The target is RNA polymerase subunit sigma-24 from Actinomycetes: MPPSADLDVALDIFLSHRPRLFGIAYRVTGEVCGAEDLVQEAWLRWQRTDRARVENPAAFLITTTTNLAINVIQSARHRHEAPTASPLGQLTESGEDASARSAERTALIEDVLALLMARLSPGELAAYLLRKGFGYPYADVAALLTLSVANARQLVRRAQTRLDVGRRVTPVPVGAHRRLVKAFLAAAHTGELRELERVLVEDFACSRAA

The starting design is a 65-residue minibinder: MTKEERDRLFREGDFKLDDAEDTLQQLIEKSDGEDKREYERAKGKAEFAYVELRRLFDEARRRDR

Backbone model:
Amino acid sequence: MPPSADLDVALDIFLSHRPRLFGIAYRVTGEVCGAEDLVQEAWLRWQRTDRARVENPAAFLITTTTNLAINVIQSARHRHEAPTASPLGQLTESGEDASARSAERTALIEDVLALLMARLSPGELAAYLLRKGFGYPYADVAALLTLSVANARQLVRRAQTRLDVGRRVTPVPVGAHRRLVKAFLAAAHTGELRELERVLVEDFACSRAA
Amino acid sequence: MTKEERDRLFREGDFKLDDAEDTLQQLIEKSDGEDKREYERAKGKAEFAYVELRRLFDEARRRDR
């Protein structure tokens, strides 16, 4: 394939997902200008990646945008209390303390996933993470979990309500938590969603077989 | 307005925006050309509205404490 035709295909894929990426970036950052800058950075990364190895382009773009947005928030917290000019400009240049920021991001992800596991049933956790965390259409959530679309929608509703109430905490098995964290981080770093899907589907299937 | 009624309205808005996003995704999948791009833009705006609603809900709950 000629290089210009390959870039045109890459652009078409990106443009088809751009509105979703903007919504995700805005959900994390809370700022329109910041979200637009993050989406543009996701395009640059998509343009430079080995796209032949990307099994799910949508998942790659969603994960990349989420990670960029999280990094912007973490960088802003390290500098000062209020946002100022160019948190995005610093994102592309501020890799010097990457291992410390990676450890902080990993600890945050571990805590958030433990909270979700403690408050949600396996079905609610799977549907919520796929739909709200990674933007899967309800039809895809339903297919993965072997549910009707209506049931998948209800699981996400129940999950969100339980998280909003915030009272119940259930013991979280260390092994299950570690597997979910590992799968989530792999999805975030490489765009490989198959392991995350497998972990979520297996935990749900096990809860149903009881 | 009571906290219970406020929270009910926020959750209802949340569910309605999520349903709108999913419906727009179906329109996108069944469309091409400029119509598809218009639906993609509309979906982005719905996602933006959802994020704003979540932020307001979270803020209101923080003030309850």

The binder lays two helices across the target. Helix 1 faces a positively charged patch, where the target's Arg131, Lys132, Arg153 and Arg157 lie near its Tyr138. Helix 2 runs past the target's Pro19, Gly23 and Tyr26 to its Asp164. All structures and outcomes here are model predictions rather than experimental measurements.

Q: Round 1 combines E47N and R54A in helix 2. Binder Glu47 rests against target Gly23, and binder Arg54 forms a salt bridge with target Asp164. What happens without these two charges?

A: The variant ranks worse, and the starting design remains the parent sequence, the best so far. No reliable pose emerges. Alanine cannot form the salt bridge, a plausible cost, but either substitution could be responsible.

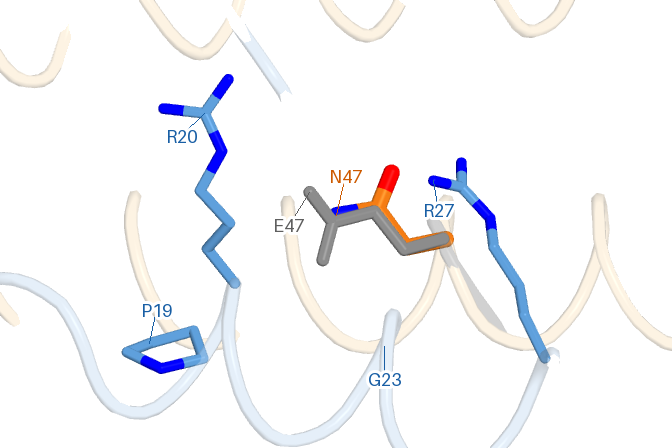
E47N is overlaid on the earlier pose near target Pro19, Gly23 and Arg27, with the old side chain gray, the new one orange and target residues blue. Here and below, any dashes link polar atoms that lie close in one sampled model; the description keeps to bonds found in a majority of the models.

Q: Round 2 makes R11V and D22T in helix 1. Binder Arg11 touches target Thr161, while binder Asp22 pairs with target Arg153, lies against target Tyr138 and hydrogen-bonds to its backbone. How do the replacements fare?

A: They rank far worse and are dropped. The binder cannot be placed with confidence. Removing an acid from the basic patch may matter, though it is not tested alone.

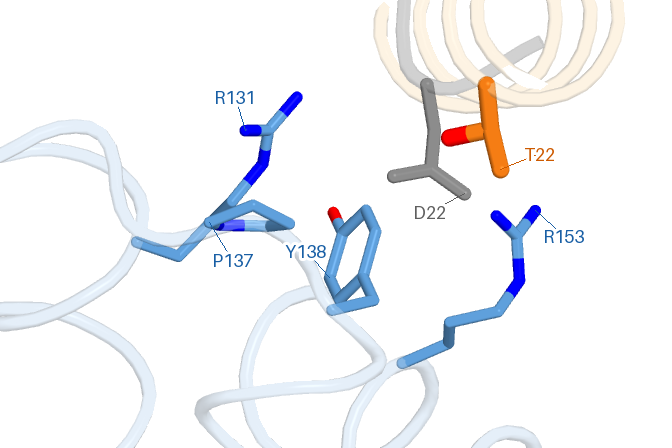
D22T is shown with target Arg131, Tyr138 and Arg153.

Q: Round 3 tries D18S. Binder Asp18 forms salt bridges with target Arg131 and Lys132, makes a backbone hydrogen bond to Arg131, and both touches and hydrogen-bonds to target Tyr138. Can serine stand in?

A: Serine ranks far worse, so Asp18 stays. The pose is uncertain, but a short, neutral side chain presumably cannot hold two positive groups as a carboxylate does.

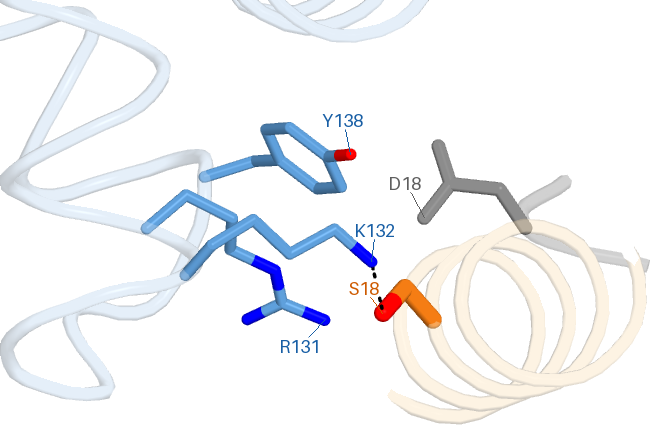
D18S is shown with target Arg131, Lys132 and Tyr138.

Q: Round 4 brings F48I to helix 2, where binder Phe48 lies against target Tyr26 and Val32. Does the ring matter?

A: The design ranks about the same, and Phe48 is retained. Isoleucine settles against target Phe22 instead, perhaps trading one hydrophobic contact for another of similar worth.

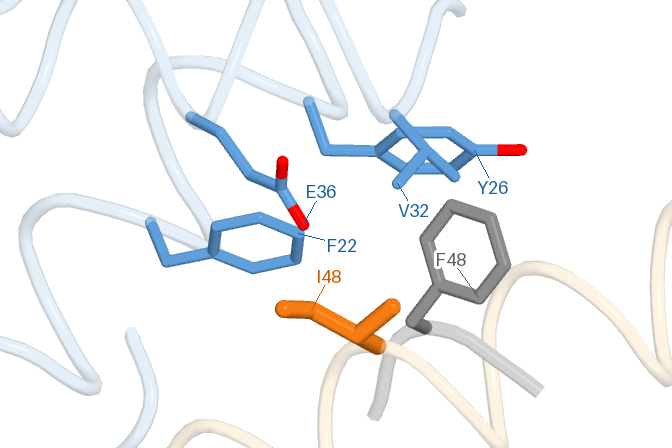
F48I appears beside target Phe22, Tyr26 and Val32.

Q: Round 5 makes Y50F. Binder Tyr50, in helix 2, hydrogen-bonds to target Lys132. What is one hydroxyl worth?

A: Without it the design ranks worse, and the parent sequence stands. There is no dependable pose to inspect, but the missing hydrogen bond is the likely cause, since the ring is preserved.

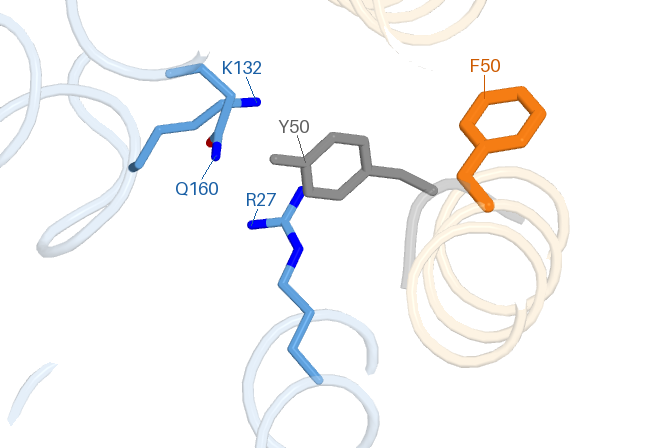
Y50F is overlaid on the earlier pose near target Arg27, Lys132 and Gln160.

Q: Round 6 introduces D19R in helix 1. Binder Asp19 bridges target Arg153 and Arg157. What does reversing its charge do?

A: The variant ranks far worse and is discarded. Its placement is unresolved. Arginine probably replaces attraction to both target arginines with repulsion.

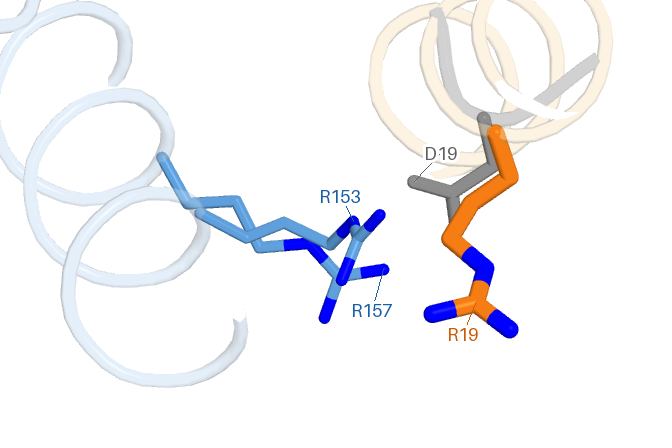
D19R is overlaid on the earlier pose beside target Arg153 and Arg157.

Q: Round 7 introduces E29R farther along helix 1, where binder Glu29 only grazes target Pro137. What does charge reversal do here?

A: This one ranks better and becomes the parent sequence. Arg29 forms a salt bridge with target Asp140, and the binder shifts. Its Gln25 gains hydrogen bonds to target Arg131 and the backbone of target Gly135, its Val51 meets target Phe22, and its Phe57 leaves target Asp164. A positive charge probably suits this acidic edge of the basic patch, and the repositioning may help too.

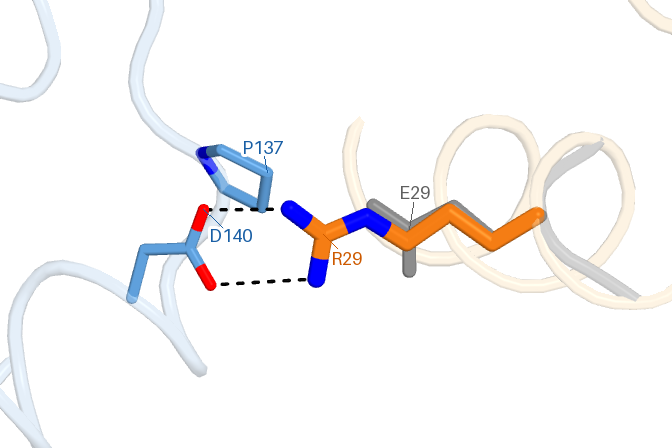
E29R is shown near target Pro137 and Asp140, with the old binder overlaid on the new pose.

Q: Round 8 tries F48S. In the current pose, binder Phe48 sits against target Pro19. How does a small polar residue compare?

A: It ranks about level, leaving the parent sequence unchanged. Serine scarcely reaches Pro19. Together with F48I, this suggests that position 48 contributes little.

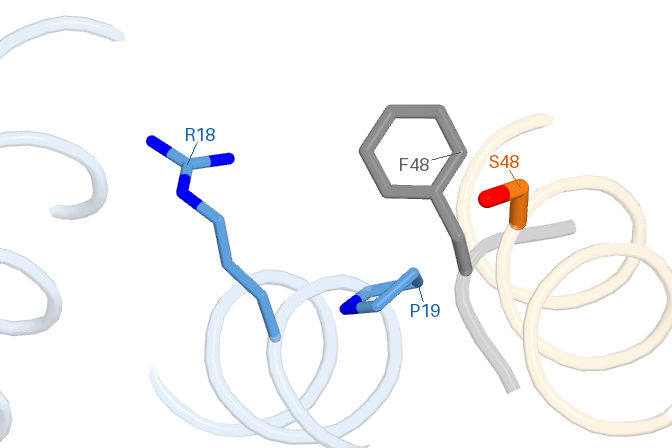
F48S appears beside target Arg18 and Pro19.

Q: Round 9 pairs K43Y with E47H in helix 2. Binder Lys43 has no lasting contact with the target, and binder Glu47 now leans on target Pro19. What comes of exchanging them for rings?

A: The pair ranks better, and both substitutions are carried forward. The pose adjusts: Tyr43 rests on target Pro19, His47 brushes target Gly23, and binder Phe57 returns to target Asp164. Aromatic rings often sit well against proline, but neither substitution can be credited alone.

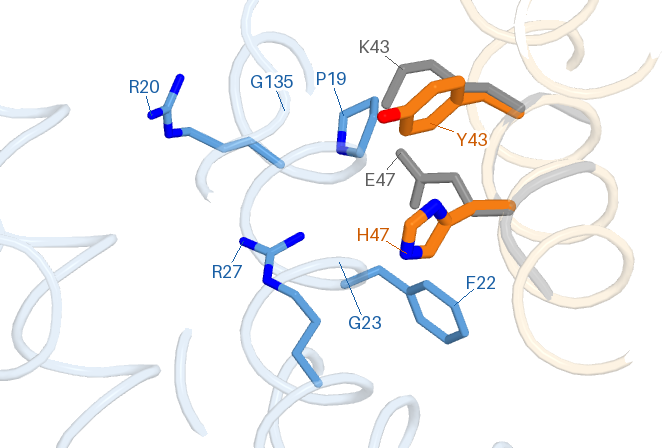
K43Y and E47H are shown near target Pro19 and Gly23, with the old binder overlaid on the new pose.

Q: Round 10 makes D18W. Binder Asp18 still engages target Arg131, Lys132 and Tyr138. Can a large ring take its place?

A: Tryptophan ranks far worse and is not kept. In a shifted pose it retains the backbone hydrogen bond to Arg131 and presses against target Lys132, Val156, Arg157 and Gln160, but the salt bridges and Tyr138 contacts disappear. With small and large neutral replacements both costly, the carboxylate appears to be what counts.

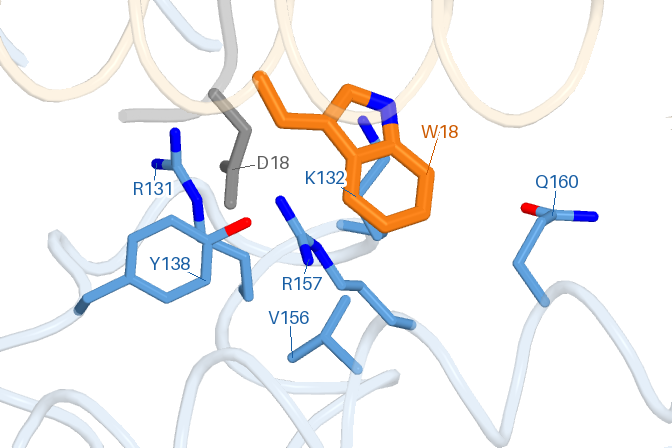
D18W is shown among target Arg131, Lys132, Tyr138, Val156, Arg157 and Gln160.

Q: Round 11 combines D19V and R54K. Binder Asp19 pairs with target Arg153 and Arg157, and binder Arg54 with target Asp164. Where does this combination land?

A: It ranks far worse than the parent sequence, which is kept. The binder moves, Val19 merely touches Arg153, and Lys54 ends up near the like-charged target Lys132. Binder Asp58 escapes its own like-charge encounter with Asp164, but the lost salt bridges at both substituted positions probably outweigh that relief.

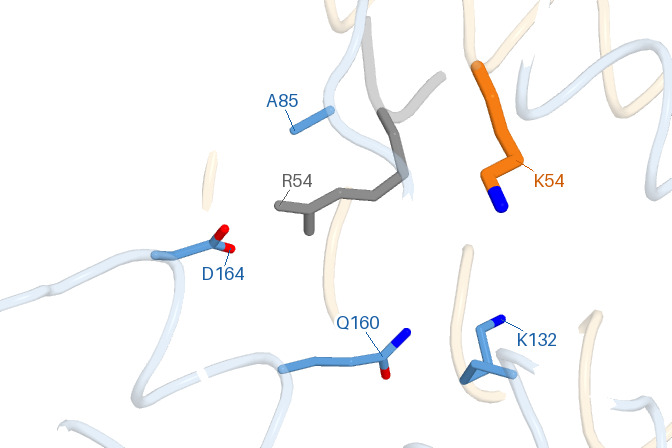
R54K is shown with target Lys132, Gln160 and Asp164.

Q: Round 12 tries Y43L, replacing the binder tyrosine that rests on target Pro19. Does leucine change the ranking?

A: The variant ranks much the same, and Tyr43 remains. Leucine makes no consistent target contact, so the gain in round 9 may not depend on the ring meeting Pro19. Removing Lys43 or changing Glu47 could explain it instead.

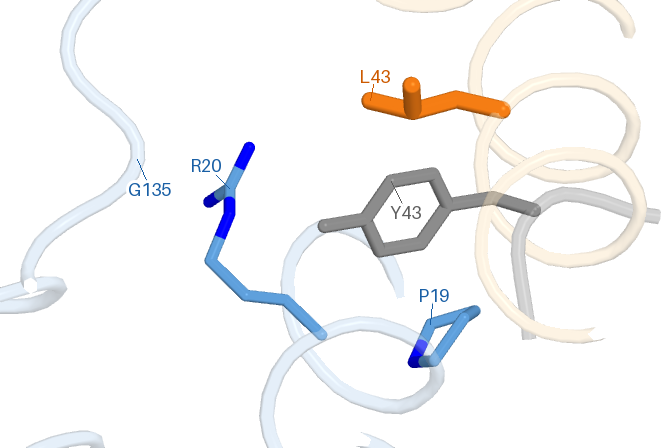
Y43L appears near target Pro19, Arg20 and Gly135.

Q: Round 13 makes F15E and E40K, one in each helix. Binder Phe15 lies along target Arg157, and binder Glu40 just reaches target Ser16. How do the new charges fare?

A: They rank worse, and neither is adopted. The pose changes, with Glu15 still against Arg157 and Lys40 finding no steady partner. Glutamate gains no salt bridge despite its basic neighbour, but the contacts do not clearly explain the decline.

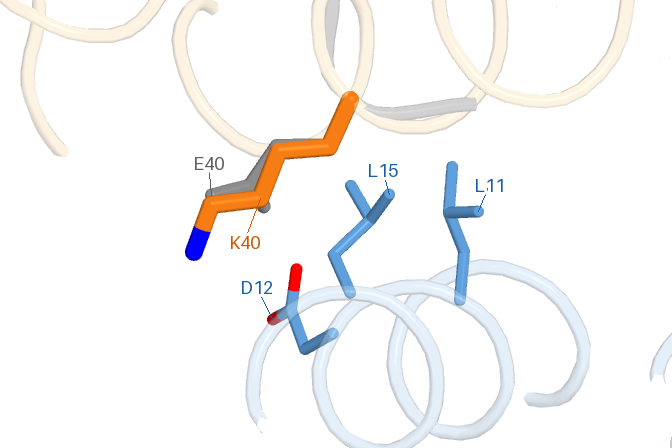
E40K is shown near target Leu11, Asp12 and Leu15, with the old binder overlaid on the new pose.

Q: Round 14 introduces K36R in helix 2, where binder Lys36 has no stable target contact. Does arginine make a difference?

A: The two designs rank about equally, so Lys36 stays. The binder shifts and Arg36 skims target Leu15 and Ser16, probably too lightly to matter.

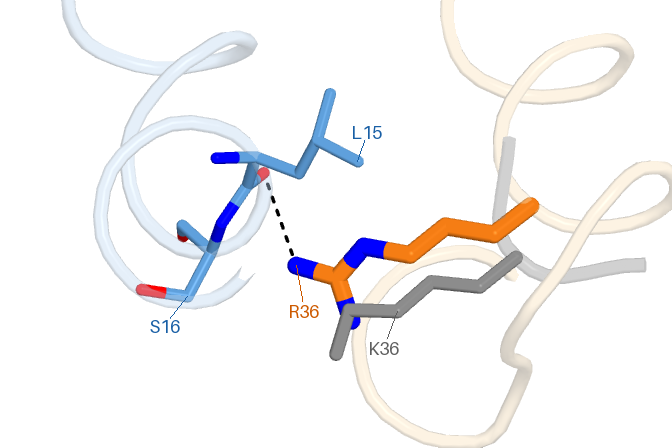
K36R appears beside target Leu15 and Ser16.

Q: Round 15 pairs F15Y with Y50F. Binder Phe15 contacts target Arg157, while binder Tyr50 lies against target Lys132 and hydrogen-bonds to it. What if one ring gains a hydroxyl and the other loses one?

A: The result ranks far worse and is set aside. Tyr15 stays on Arg157, but Phe50 loses steady contact. As the pose shifts, binder Arg54, Phe57 and Asp58 all part from target Asp164. This fits the cost of Y50F in round 5, although F15Y may add to it.

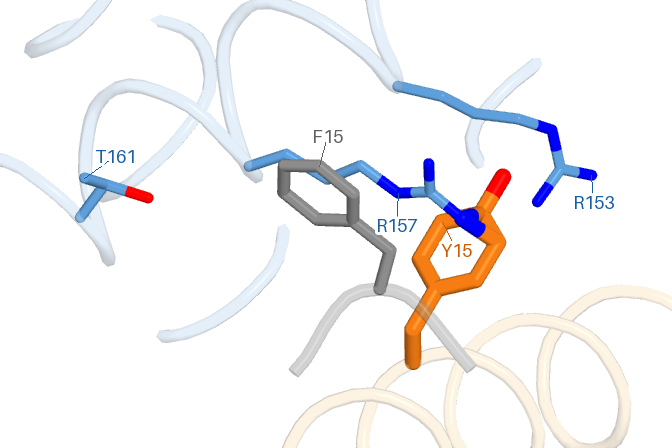
F15Y is shown with target Arg153, Arg157 and Thr161.

Q: Round 16 combines R11K and R54H. Binder Arg11 lightly touches target Thr161 and Asp164, and binder Arg54 holds its salt bridge to Asp164. What follows from replacing both arginines?

A: The variant ranks worse, and the parent sequence holds. In an altered pose Lys11 hydrogen-bonds to Thr161, but His54 has no lasting partner, and binder Phe57 and Asp58 move away from Asp164. Shorter and mostly neutral, histidine is probably a poor replacement here, though its effect is not isolated.

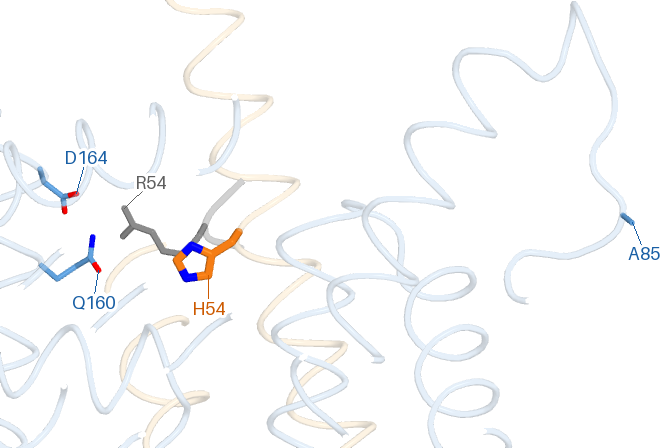
R54H is shown with target Ala85, Gln160 and Asp164.

The best design overall carries E29R, K43Y and E47H, ranks far better than the start, and has a confidently predicted interface: MTKEERDRLFREGDFKLDDAEDTLQQLIRKSDGEDKREYERAYGKAHFAYVELRRLFDEARRRDR

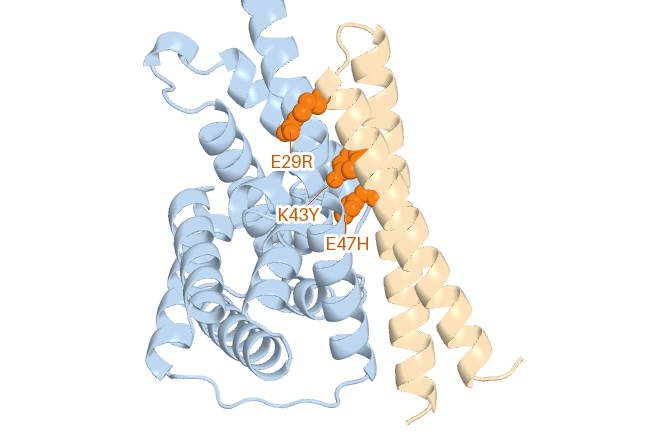
The final complex is shown with the target pale blue, the binder pale orange and the side chains that differ from the start as orange spheres.

On binder helix 1, the predictions favor acids facing the target's basic patch: Asp18 for Arg131, Lys132 and Tyr138, and Asp19 for Arg153 and Arg157. Farther along they favor a positive charge, binder Arg29 opposite target Asp140, in a pose that lets binder Gln25 form hydrogen bonds. Binder Asp22 at target Tyr138 and binder Phe15 at target Arg157 also seem worth keeping, though that evidence comes only from paired substitutions.

On helix 2, they favor the hydroxyl of Tyr50 for target Lys132, and probably arginine at position 54 for target Asp164, since every pair that replaces it ranks worse. Binder Tyr43 and His47 help when introduced together, while positions 36, 43 and 48 tolerate the single substitutions tried. The main things to avoid are neutralizing or reversing the central acids, trading their salt bridges for hydrophobic bulk, and removing the hydroxyl from binder Tyr50.